Substitutions in an antibody Fv directed at a helix-turn-helix transcriptional regulator

The target was a helix-turn-helix transcriptional regulator from Vibrionaceae, with the sequence: MMNTVGKKIEKLRNNAKLTKEALAKKIRVSPGAISKWELEISKPKAESAQKLAEYFKVTLSSLMTDGSNLKTQPQMVSIPYFKYISAAAGSG

The starting antibody Fv, numbered sequentially along each chain, was: VH: QVQLVQSGAEVKKPGASVKVSCKAFGYTFTSYIIHWVRQAPGQGLEWVGWIVPKFGITKYAQKFQGRVTMTRDTSISTAYMELSRLRSDDTAVYYCARAMDYGDDYYDDVWGQGTMVTVSS VL: DIQMTQSPSSVSASVGDRVTIACRASQDILNNLNWYQQRPGKAPQLLIYAADSLQSGVPSRFSGSGSGTDFTLTINSLQPEDFATYYCQQMFNDPVTFGGGTKLEIK

Predicted starting complex, target first:
């Protein structure tokens, strides 16, 4: 039993209580594309996969790797990779 | 090399049924949706529905709901469209087409040659 | 359902002319607009997908433009083989719908 990209998308969408059309509108893709991803006919291409990952706050790799569990994106307070860890060197 | 080959022309009486076949060559049949589109003589293109060959899942245009059945046989890479309770305004060329995706865009990149179905008394 | 309106329904032109064909969607379909050419007695053939992407093997005299609701197919320097009927199609959402077609005739 594999946790496919399509199954993860469907679960994320259903957990958010979104129709395919509603999700499509929020991430600016077609409802037809979402249907085909969830049917496992196709996988999202790079741009759409990133939109999904950012919208649902999951890592791109965990979304797009068949068999992996979804992992939440790190919650970066204020800085992407500057969060306090790059003291004076982080200016720029 | 990718091609769709359809069954031959049919002549039917009103009230009969017709089943059109569409055999796929040169690609993995279960990886792409098959659309069925018809064209009445001198008229435009009208979508009938689609089938997902991998799962046998279908969707039909509302005007055909209850009269059309789309099936497939994955062992011979063939899709079928059956239209029942035929009437004269079902006279048309029926096409199958493979729906291709690229960049999450969708389009019918390969079409069968068409099957003329004539419904007359 | 998304209605696709093509204009004109027919056009007469000469070899060498430039022709434009319009297609309007009843709602925003992003770039999910395809163009097909159909010669008499033949199946449709894909020309343009995703509004402006030329299908492999299609001559560069064909081009597409537009997004949202308004789309255009342009044929530069018409050739004798271009006299056919042209259809736009949206695949943004089911049901899939086509424009009414534009018949391009030799003048």
């Amino acid at each position: 039993m594999m946790n496919t990209v399509g199954k993860k998308i469907e679960k994320l969408r259903n957990n958010a209580k979104l129709t395919k059309e509603a999700l499509a509108k929020k991430i600016r893709v077609s409802p037809g594309a979402i249907s085909k991803w969830e049917l496992e006919i196709s996988k999202p291409k790079a741009e759409s996969a990133q939109k999904l990952a950012e919208y649902f706050k999951v890592t791109l790799s965990s979304l797009m790797t068949d068999g992996s569990n979804l992992k939440t994106q790190p919650q970066m307070v204020s800085i992407p990779y500057f969060k306090y860890i790059s003291a004076a060197a982080g200016s720029g | 090399q990718v091609q769709l080959v359809q069954s031959g022309a049919e002549v039917k009486k009103p009230g009969a049924s017709v089943k059109v076949s569409c055999k796929a060559f040169g690609y993995t049949f279960t990886s792409y949706i098959i659309h069925w589109v018809r064209q009445a003589p001198g008229q435009g293109l009208e979508w009938v529905g689609w089938i997902v060959p991998k799962f046998g899942i279908t969707k039909y245009a509302q005007k055909f709901q209850g009269r059309v059945t789309m099936t497939r046989d994955t062992s011979i890479s063939t899709a079928y469209m059956e239209l029942s309770r035929l009437r004269s305004d079902d006279t048309a060329v029926y096409y199958c087409a493979r729906a291709m995706d690229y960049g999450d865009d969708y389009y019918d990149d390969v079409w069968g040659q068409g099957t003329m179905v004539t419904v007359s008394s | 359902d998304i209605q696709m309106t093509q204009s004109p329904s027919s056009v007469s032109a000469s070899v060498g002319d430039r022709v434009t064909i319009a297609c309007r969607a009843s709602q925003d379909i992003l770039n999910n607009l395809n163009w097909y050419q159909q010669r008499p007695g033949k199946a449709p053939q894909l020309l343009i997908y995703a509004a402006d992407s030329l299908q492999s093997g299609v001559p560069s005299r064909f081009s597409g433009s537009g997004s949202g609701t308004d789309f255009t197919l342009t044929i530069n320097s018409l050739q004798p083989e271009d006299f056919a009927t042209y259809y736009c199609q949206q695949m943004f959402n089911d049901p899939v719908t086509f424009g009414g077609g534009t018949k391009l005739e030799i003048k």

All structures and binding outcomes described here were computed rather than measured.

With heavy glycine 103 changed to tyrosine and light phenylalanine 92 to isoleucine, engagement was predicted to be impaired relative to the starting template. Heavy Gly103, in CDR-H3, had grazed target Lys45, while light Phe92, in CDR-L3, had rested against target Ser30 and Pro31 and shared a backbone hydrogen bond with Gly32. The variant could not be placed reliably, and neither substitution could be blamed alone.

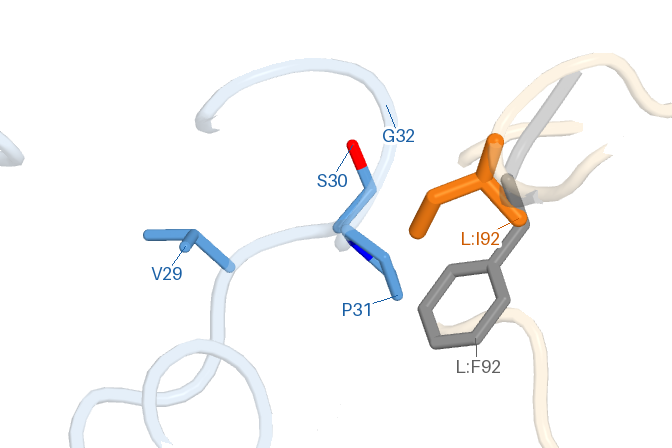
Light phenylalanine 92 to isoleucine, overlaid on the template's pose near target Ser30, Pro31 and Gly32, with the old side chain gray, the new one orange and the target residues blue. Throughout, dashed lines are the polar contacts of just the one model drawn; the description keeps to bonds found in a majority of the models.

The light phenylalanine 92 to tyrosine variant was built from the same template and was the stronger predicted binder. Tyr92 kept both the packing against target Ser30 and Pro31 and the backbone bond to Gly32, so the contacts did not reveal why the added hydroxyl helped. This variant became the template.

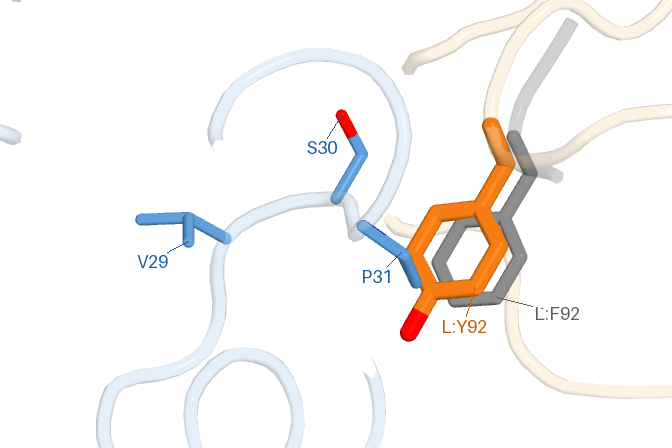
Light phenylalanine 92 to tyrosine, beside target Val29, Ser30 and Pro31.

When light asparagine 93 to tyrosine was modeled, the complex was greatly destabilized. Asn93, in CDR-L3, had lain against target Pro31, and its replacement left no dependable pose. An aromatic ring may have been too bulky for the space occupied by the small amide.

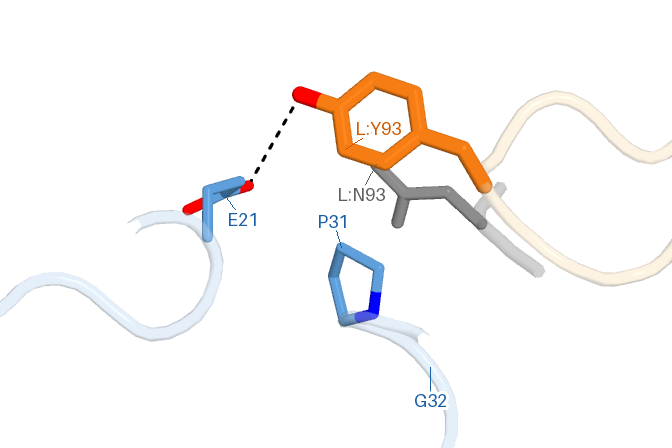
Light asparagine 93 to tyrosine, near target Glu21, Pro31 and Gly32.

Heavy tyrosine 102 to threonine, with light leucine 30 to tryptophan, was a large predicted regression from the template. Heavy Tyr102, in CDR-H3, had only brushed target Lys45, whereas light Leu30, in CDR-L1, had packed against target Arg28 and Val29. Crowding by the indole was plausible, but the variant's position was uncertain and the loss of the heavy-chain ring could also have mattered.

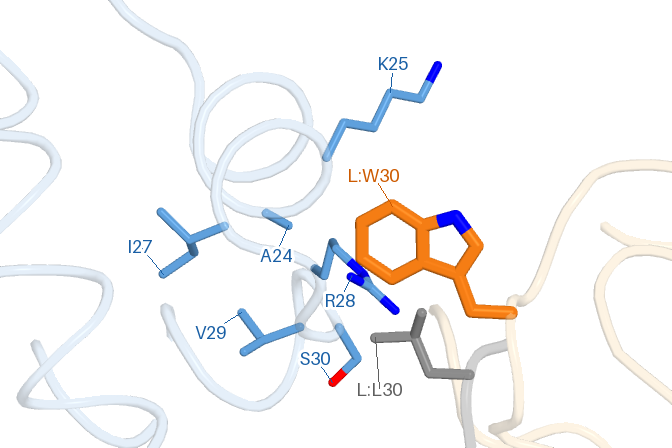
Light leucine 30 to tryptophan, among target Ala24, Lys25, Arg28 and Val29.

On taking heavy phenylalanine 55 to tyrosine and light asparagine 32 to tyrosine, the binder was expected to engage less well. Both original residues had made marginal contact, heavy Phe55 in CDR-H2 with target Leu39 and light Asn32 in CDR-L1 with target Ser30. No trustworthy pose emerged to show whether either larger side chain fitted.

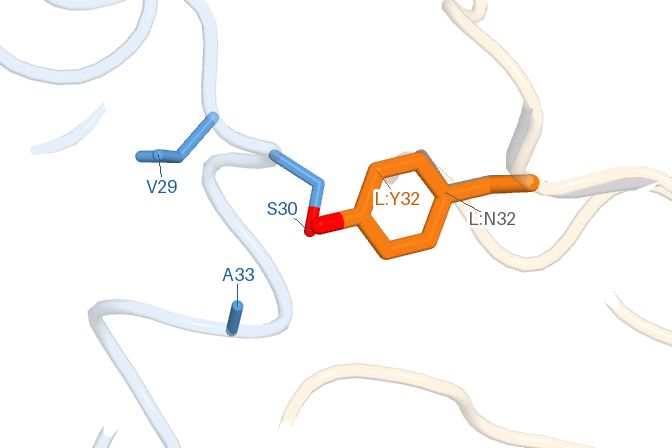
Light asparagine 32 to tyrosine, overlaid on the template's pose near target Val29, Ser30 and Ala33.

A variant combining light tyrosine 92 to leucine with light asparagine 93 to phenylalanine was a far weaker predicted binder than the template. The original pair had covered target Ser30 and Pro31, with Tyr92 bonded through its backbone to target Gly32. The new contacts could not be assigned, although the result agreed with a preference for a ring at light 92 and a smaller residue at light 93.

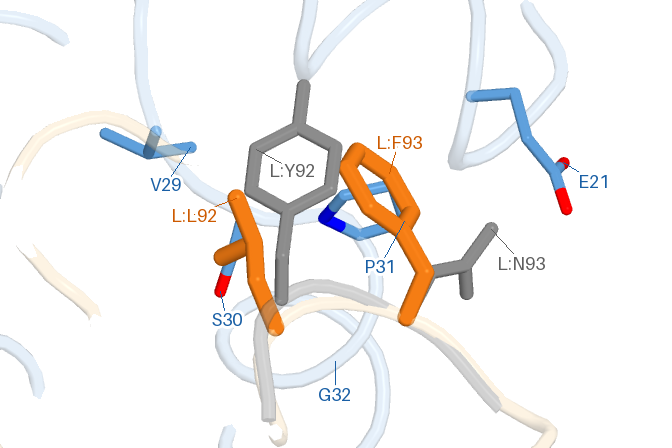
Light tyrosine 92 to leucine and asparagine 93 to phenylalanine, overlaid on the template's pose near target Glu21, Ser30, Pro31 and Gly32.

When light leucine 30 to isoleucine and light asparagine 93 to tyrosine were modeled together, the complex was strongly destabilized. The original residues had packed against target Arg28, Val29 and Pro31, but the variant had no well-defined placement. Since Tyr93 had been very damaging by itself, little could be concluded about the differently branched isoleucine.

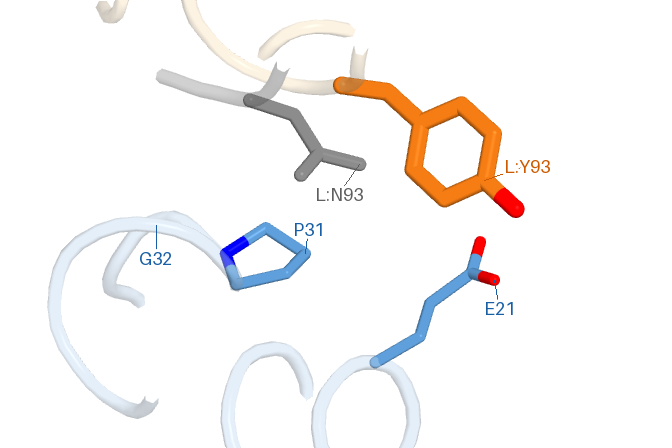
Light asparagine 93 to tyrosine, with target Glu21, Pro31 and Gly32.

Heavy glycine 103 to tryptophan, made alone, marked a steep decline in predicted binding. In the template, Gly103 lay in faint contact with target Trp37, Ser42, Lys43 and Lys45; with tryptophan, no reliable arrangement was found. The site may have lacked room for a large ring, or CDR-H3 may have needed a backbone shape more accessible to small residues.

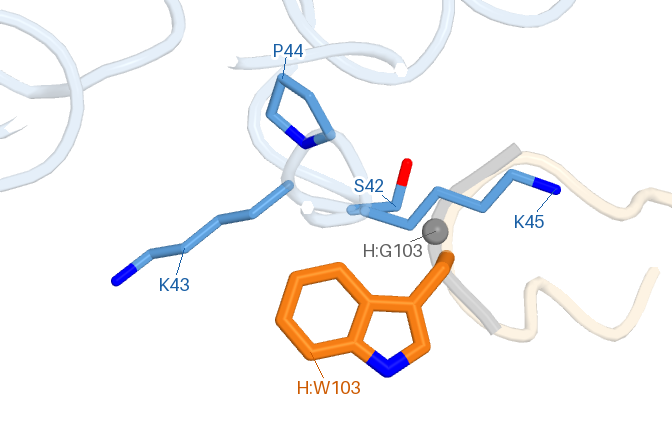
Heavy glycine 103 to tryptophan, beside target Ser42, Lys43, Pro44 and Lys45.

With heavy phenylalanine 55 changed to lysine and light asparagine 32 to histidine, engagement was predicted to be enhanced. Where Phe55 had skimmed target Leu39, Lys55 donated a hydrogen bond to that residue's backbone and formed a salt bridge with target Glu40. Light His32 packed against target Ser30, which the asparagine had scarcely reached. The charge pairing offered a likely explanation, though the substitutions were not tested separately. Both were carried into the new template.

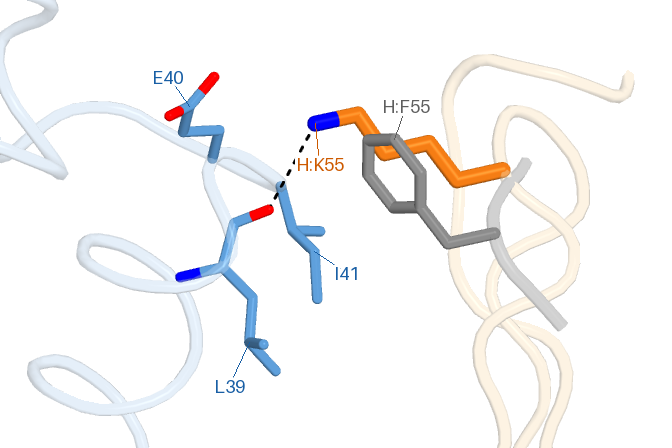
Heavy phenylalanine 55 to lysine, near target Leu39, Glu40 and Ile41.

The variant bearing heavy tyrosine 106 to arginine and light tyrosine 92 to asparagine was a much weaker predicted binder than this template. Heavy Tyr106, in CDR-H3, had lain along target Lys36 and hydrogen-bonded to Ser42, while light Tyr92 had covered target Ser30 and Pro31. The variant's pose was unresolved. Losing either ring, or bringing a positive charge close to target Lys36, could have been responsible.

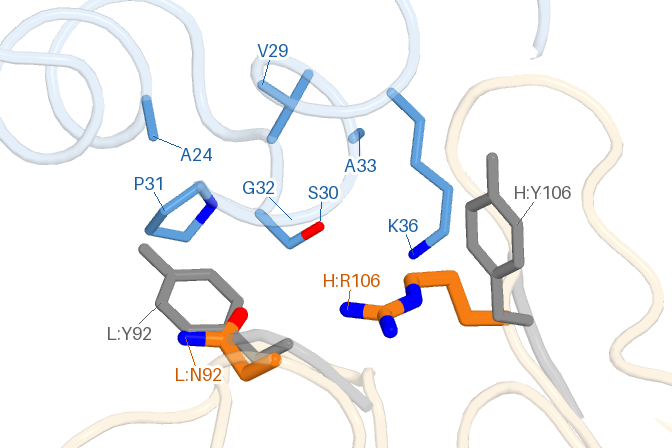
Light tyrosine 92 to asparagine and heavy tyrosine 106 to arginine, with target Ser30, Pro31, Ala33 and Lys36.

When heavy aspartate 104 to tyrosine and light asparagine 93 to alanine were modeled, the complex was severely destabilized. Heavy Asp104, in CDR-H3, had hydrogen-bonded to target Trp37, Ser48 and the Lys45 backbone while packing against Trp37 and Lys45. In this template light Asn93 also hydrogen-bonded to target Glu21, besides touching Pro31. Neither replacement seemed able to reproduce these polar interactions, and no convincing pose was obtained.

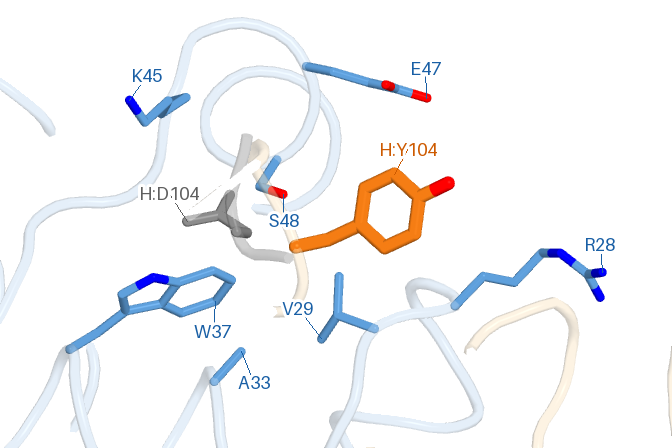
Heavy aspartate 104 to tyrosine, among target Val29, Trp37, Lys45 and Ser48.

Heavy aspartate 104 to isoleucine, on its own, was a major predicted regression from the template. Ile104 packed against target Val29 in place of the aspartate's bonds to Trp37, Lys45 and Ser48, and light Leu30 lost its own contact with that valine. Hydrophobic packing apparently could not compensate for a carboxylate set among hydrogen-bond donors.

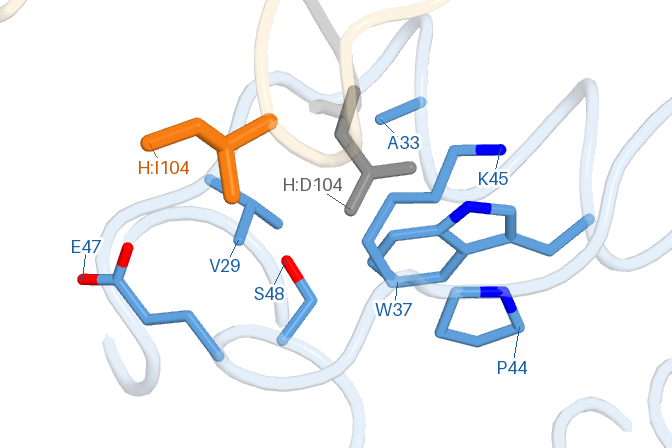
Heavy aspartate 104 to isoleucine, near target Val29, Trp37, Lys45 and Ser48.

On taking heavy valine 52 to phenylalanine, the binder was expected to engage more strongly. Both residues at this CDR-H2 position contacted target Ile41, but heavy Trp50 now did so too, and heavy Lys55 moved its hydrogen bond from the backbone of target Leu39 to that of Glu40. The gain may have reflected a better fit of the whole loop around target Ile41. Phe52 was retained in the template.

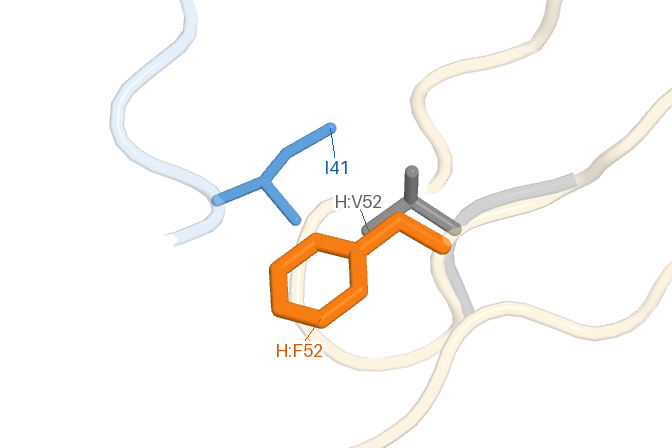
Heavy valine 52 to phenylalanine, beside target Ile41.

A variant with light leucine 30 to lysine and light asparagine 93 to tyrosine was built next and was by far the weaker predicted binder. Lys30 made no lasting contact where leucine had met target Arg28 and Val29. Tyr93 still touched target Pro31 but lacked the bond to Glu21. Light His32 also lost its packing against target Ser30, and the bonds from light Tyr92 and heavy Lys55 to the target backbone disappeared, suggesting a disturbance across both chains.

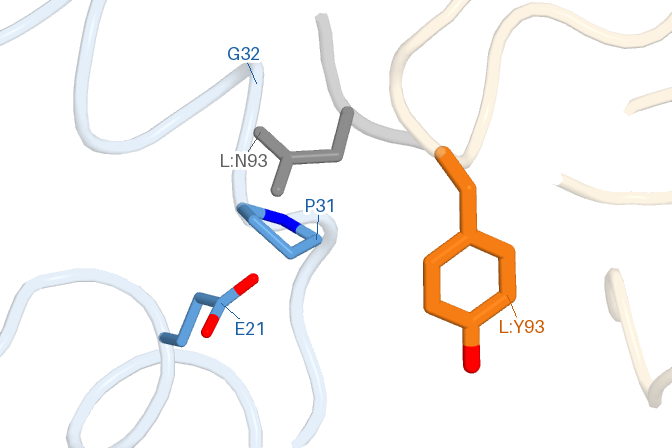
Light asparagine 93 to tyrosine, beside target Glu21, Pro31 and Gly32.

When heavy phenylalanine 52 to alanine and heavy glycine 103 to serine were modeled, the stability of the complex was essentially unaffected. Ala52 still contacted target Ile41, and Ser103, like glycine, grazed target Lys45. Heavy Trp50 gained packing against target Lys36 and heavy Asp104 against target Pro44, while heavy Lys55 lost its bond to the target Glu40 backbone. The new packing may have offset the missing ring, which was dispensable in this combination. The template was kept.

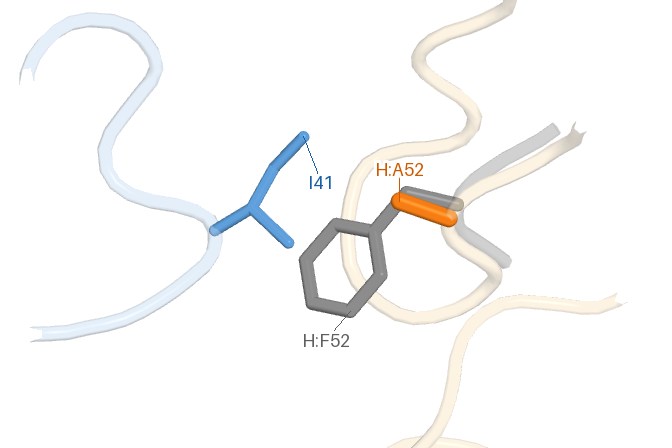
Heavy phenylalanine 52 to alanine, beside target Ile41.

Heavy isoleucine 57 to phenylalanine brought no appreciable change from the template in predicted binding. This CDR-H2 position had packed against target Leu39, and the ring reached Ile41 as well, but heavy Lys55 lost its hydrogen bond to the target Glu40 backbone. The gain and loss may have balanced, and Ile57 remained.

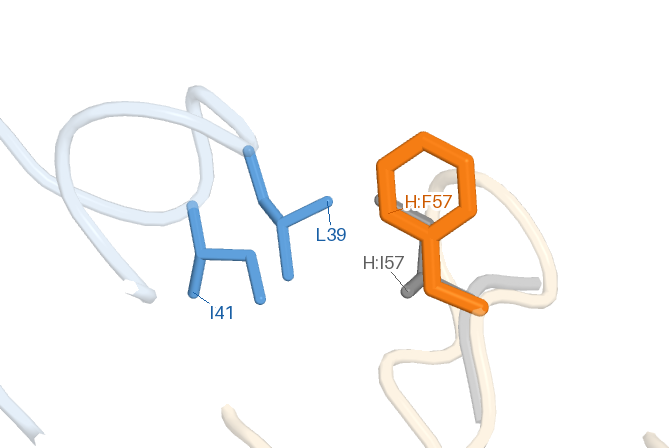
Heavy isoleucine 57 to phenylalanine, near target Leu39 and Ile41.

With heavy alanine 99 changed to glutamate and light histidine 32 back to asparagine, engagement was predicted to improve. Heavy Ala99, in CDR-H3, had made no persistent contact, whereas Glu99 formed a salt bridge with target Lys36. Light Asn32 only brushed target Ser30, against which histidine had packed. Heavy Tyr106 gained packing with target Ala33 but lost its bond to Ser42, and heavy Lys55 switched from the backbone of target Glu40 back to that of Leu39. The salt bridge was the likeliest source of the gain, although it was not isolated. Both substitutions entered the template.

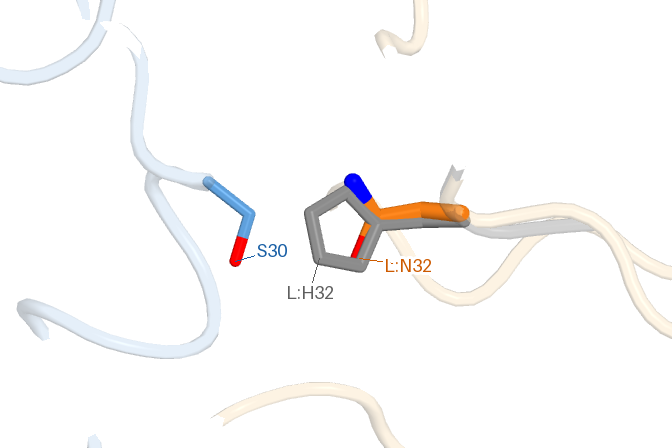
Light histidine 32 to asparagine, beside target Ser30.

The variant carrying heavy tryptophan 50 to proline and heavy aspartate 104 to serine was a far weaker predicted binder than its template. Pro50, in CDR-H2, lost the tryptophan's contact with target Ile41. Ser104 only skimmed target Val29, Ser30, Ala33 and Ser48, without the aspartate's hydrogen bonds. Serine was probably too short to replace the carboxylate, and proline may also have distorted the backbone.

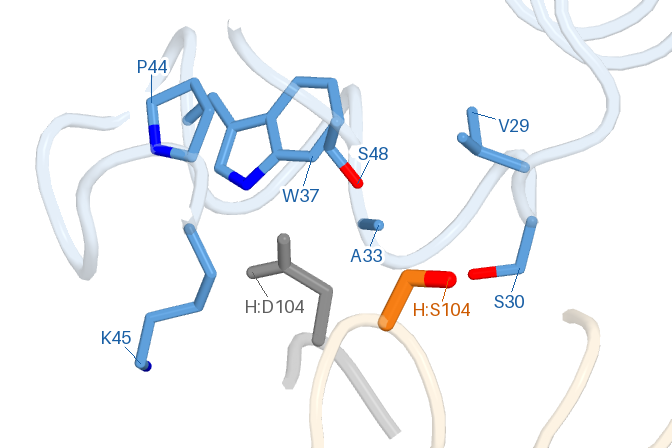
Heavy aspartate 104 to serine, among target Val29, Ser30, Ala33, Trp37, Lys45 and Ser48.

The best design overall carried heavy valine 52 to phenylalanine, heavy phenylalanine 55 to lysine, heavy alanine 99 to glutamate and light phenylalanine 92 to tyrosine. It was predicted to bind far better than the starting Fv, and its interface was modeled with confidence. Its sequence was: VH: QVQLVQSGAEVKKPGASVKVSCKAFGYTFTSYIIHWVRQAPGQGLEWVGWIFPKKGITKYAQKFQGRVTMTRDTSISTAYMELSRLRSDDTAVYYCAREMDYGDDYYDDVWGQGTMVTVSS VL: DIQMTQSPSSVSASVGDRVTIACRASQDILNNLNWYQQRPGKAPQLLIYAADSLQSGVPSRFSGSGSGTDFTLTINSLQPEDFATYYCQQMYNDPVTFGGGTKLEIK

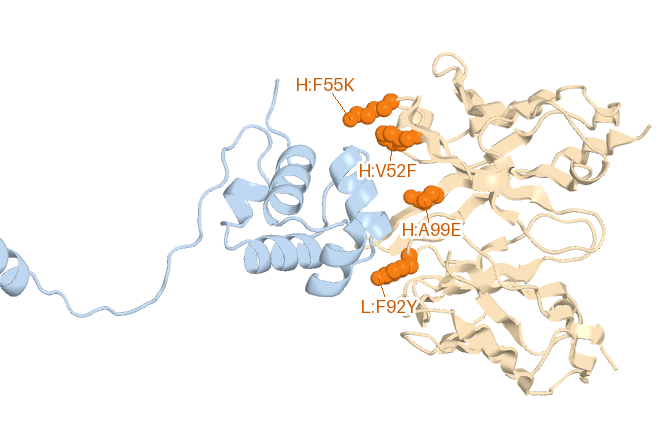
The whole final complex, with the target pale blue, the binder pale orange and the side chains that differ from the start as orange spheres.

Taken together, the predictions favored an acidic CDR-H3 facing the target's lysines and hydrogen-bond donors. Heavy Asp104 had the clearest support, bonding to target Trp37, Ser48 and the Lys45 backbone, and every variant that replaced it fared far worse. Heavy Glu99 and Asp101 paired with target Lys36 and Lys45, respectively, while heavy Tyr106 laid its ring against target Ala33 and Lys36. In CDR-H2, the favored arrangement set a positive side chain at heavy 55 beside target Glu40, with hydrophobic residues at heavy 50, 52 and 57 joining heavy Ile33 of CDR-H1 over target Leu39 and Ile41. Size was less constrained at heavy 52 and 57: phenylalanine outperformed valine at 52, yet alanine there matched it when accompanied by heavy Ser103, and either isoleucine or phenylalanine served at 57.

On the light chain, the predictions favored leucine at 30 against target Arg28 and Val29, tyrosine at 92 against target Ser30 and Pro31, and the small polar asparagine at 93 beside target Glu21 and Pro31. They argued most directly against aromatic residues at light 93, large rings at heavy 103 and loss of the carboxylate at heavy 104. Replacing light Leu30, or removing the rings at light 92 and heavy 50, 102 or 106, also accompanied weaker predicted binding, but only in paired substitutions that left the individual costs uncertain.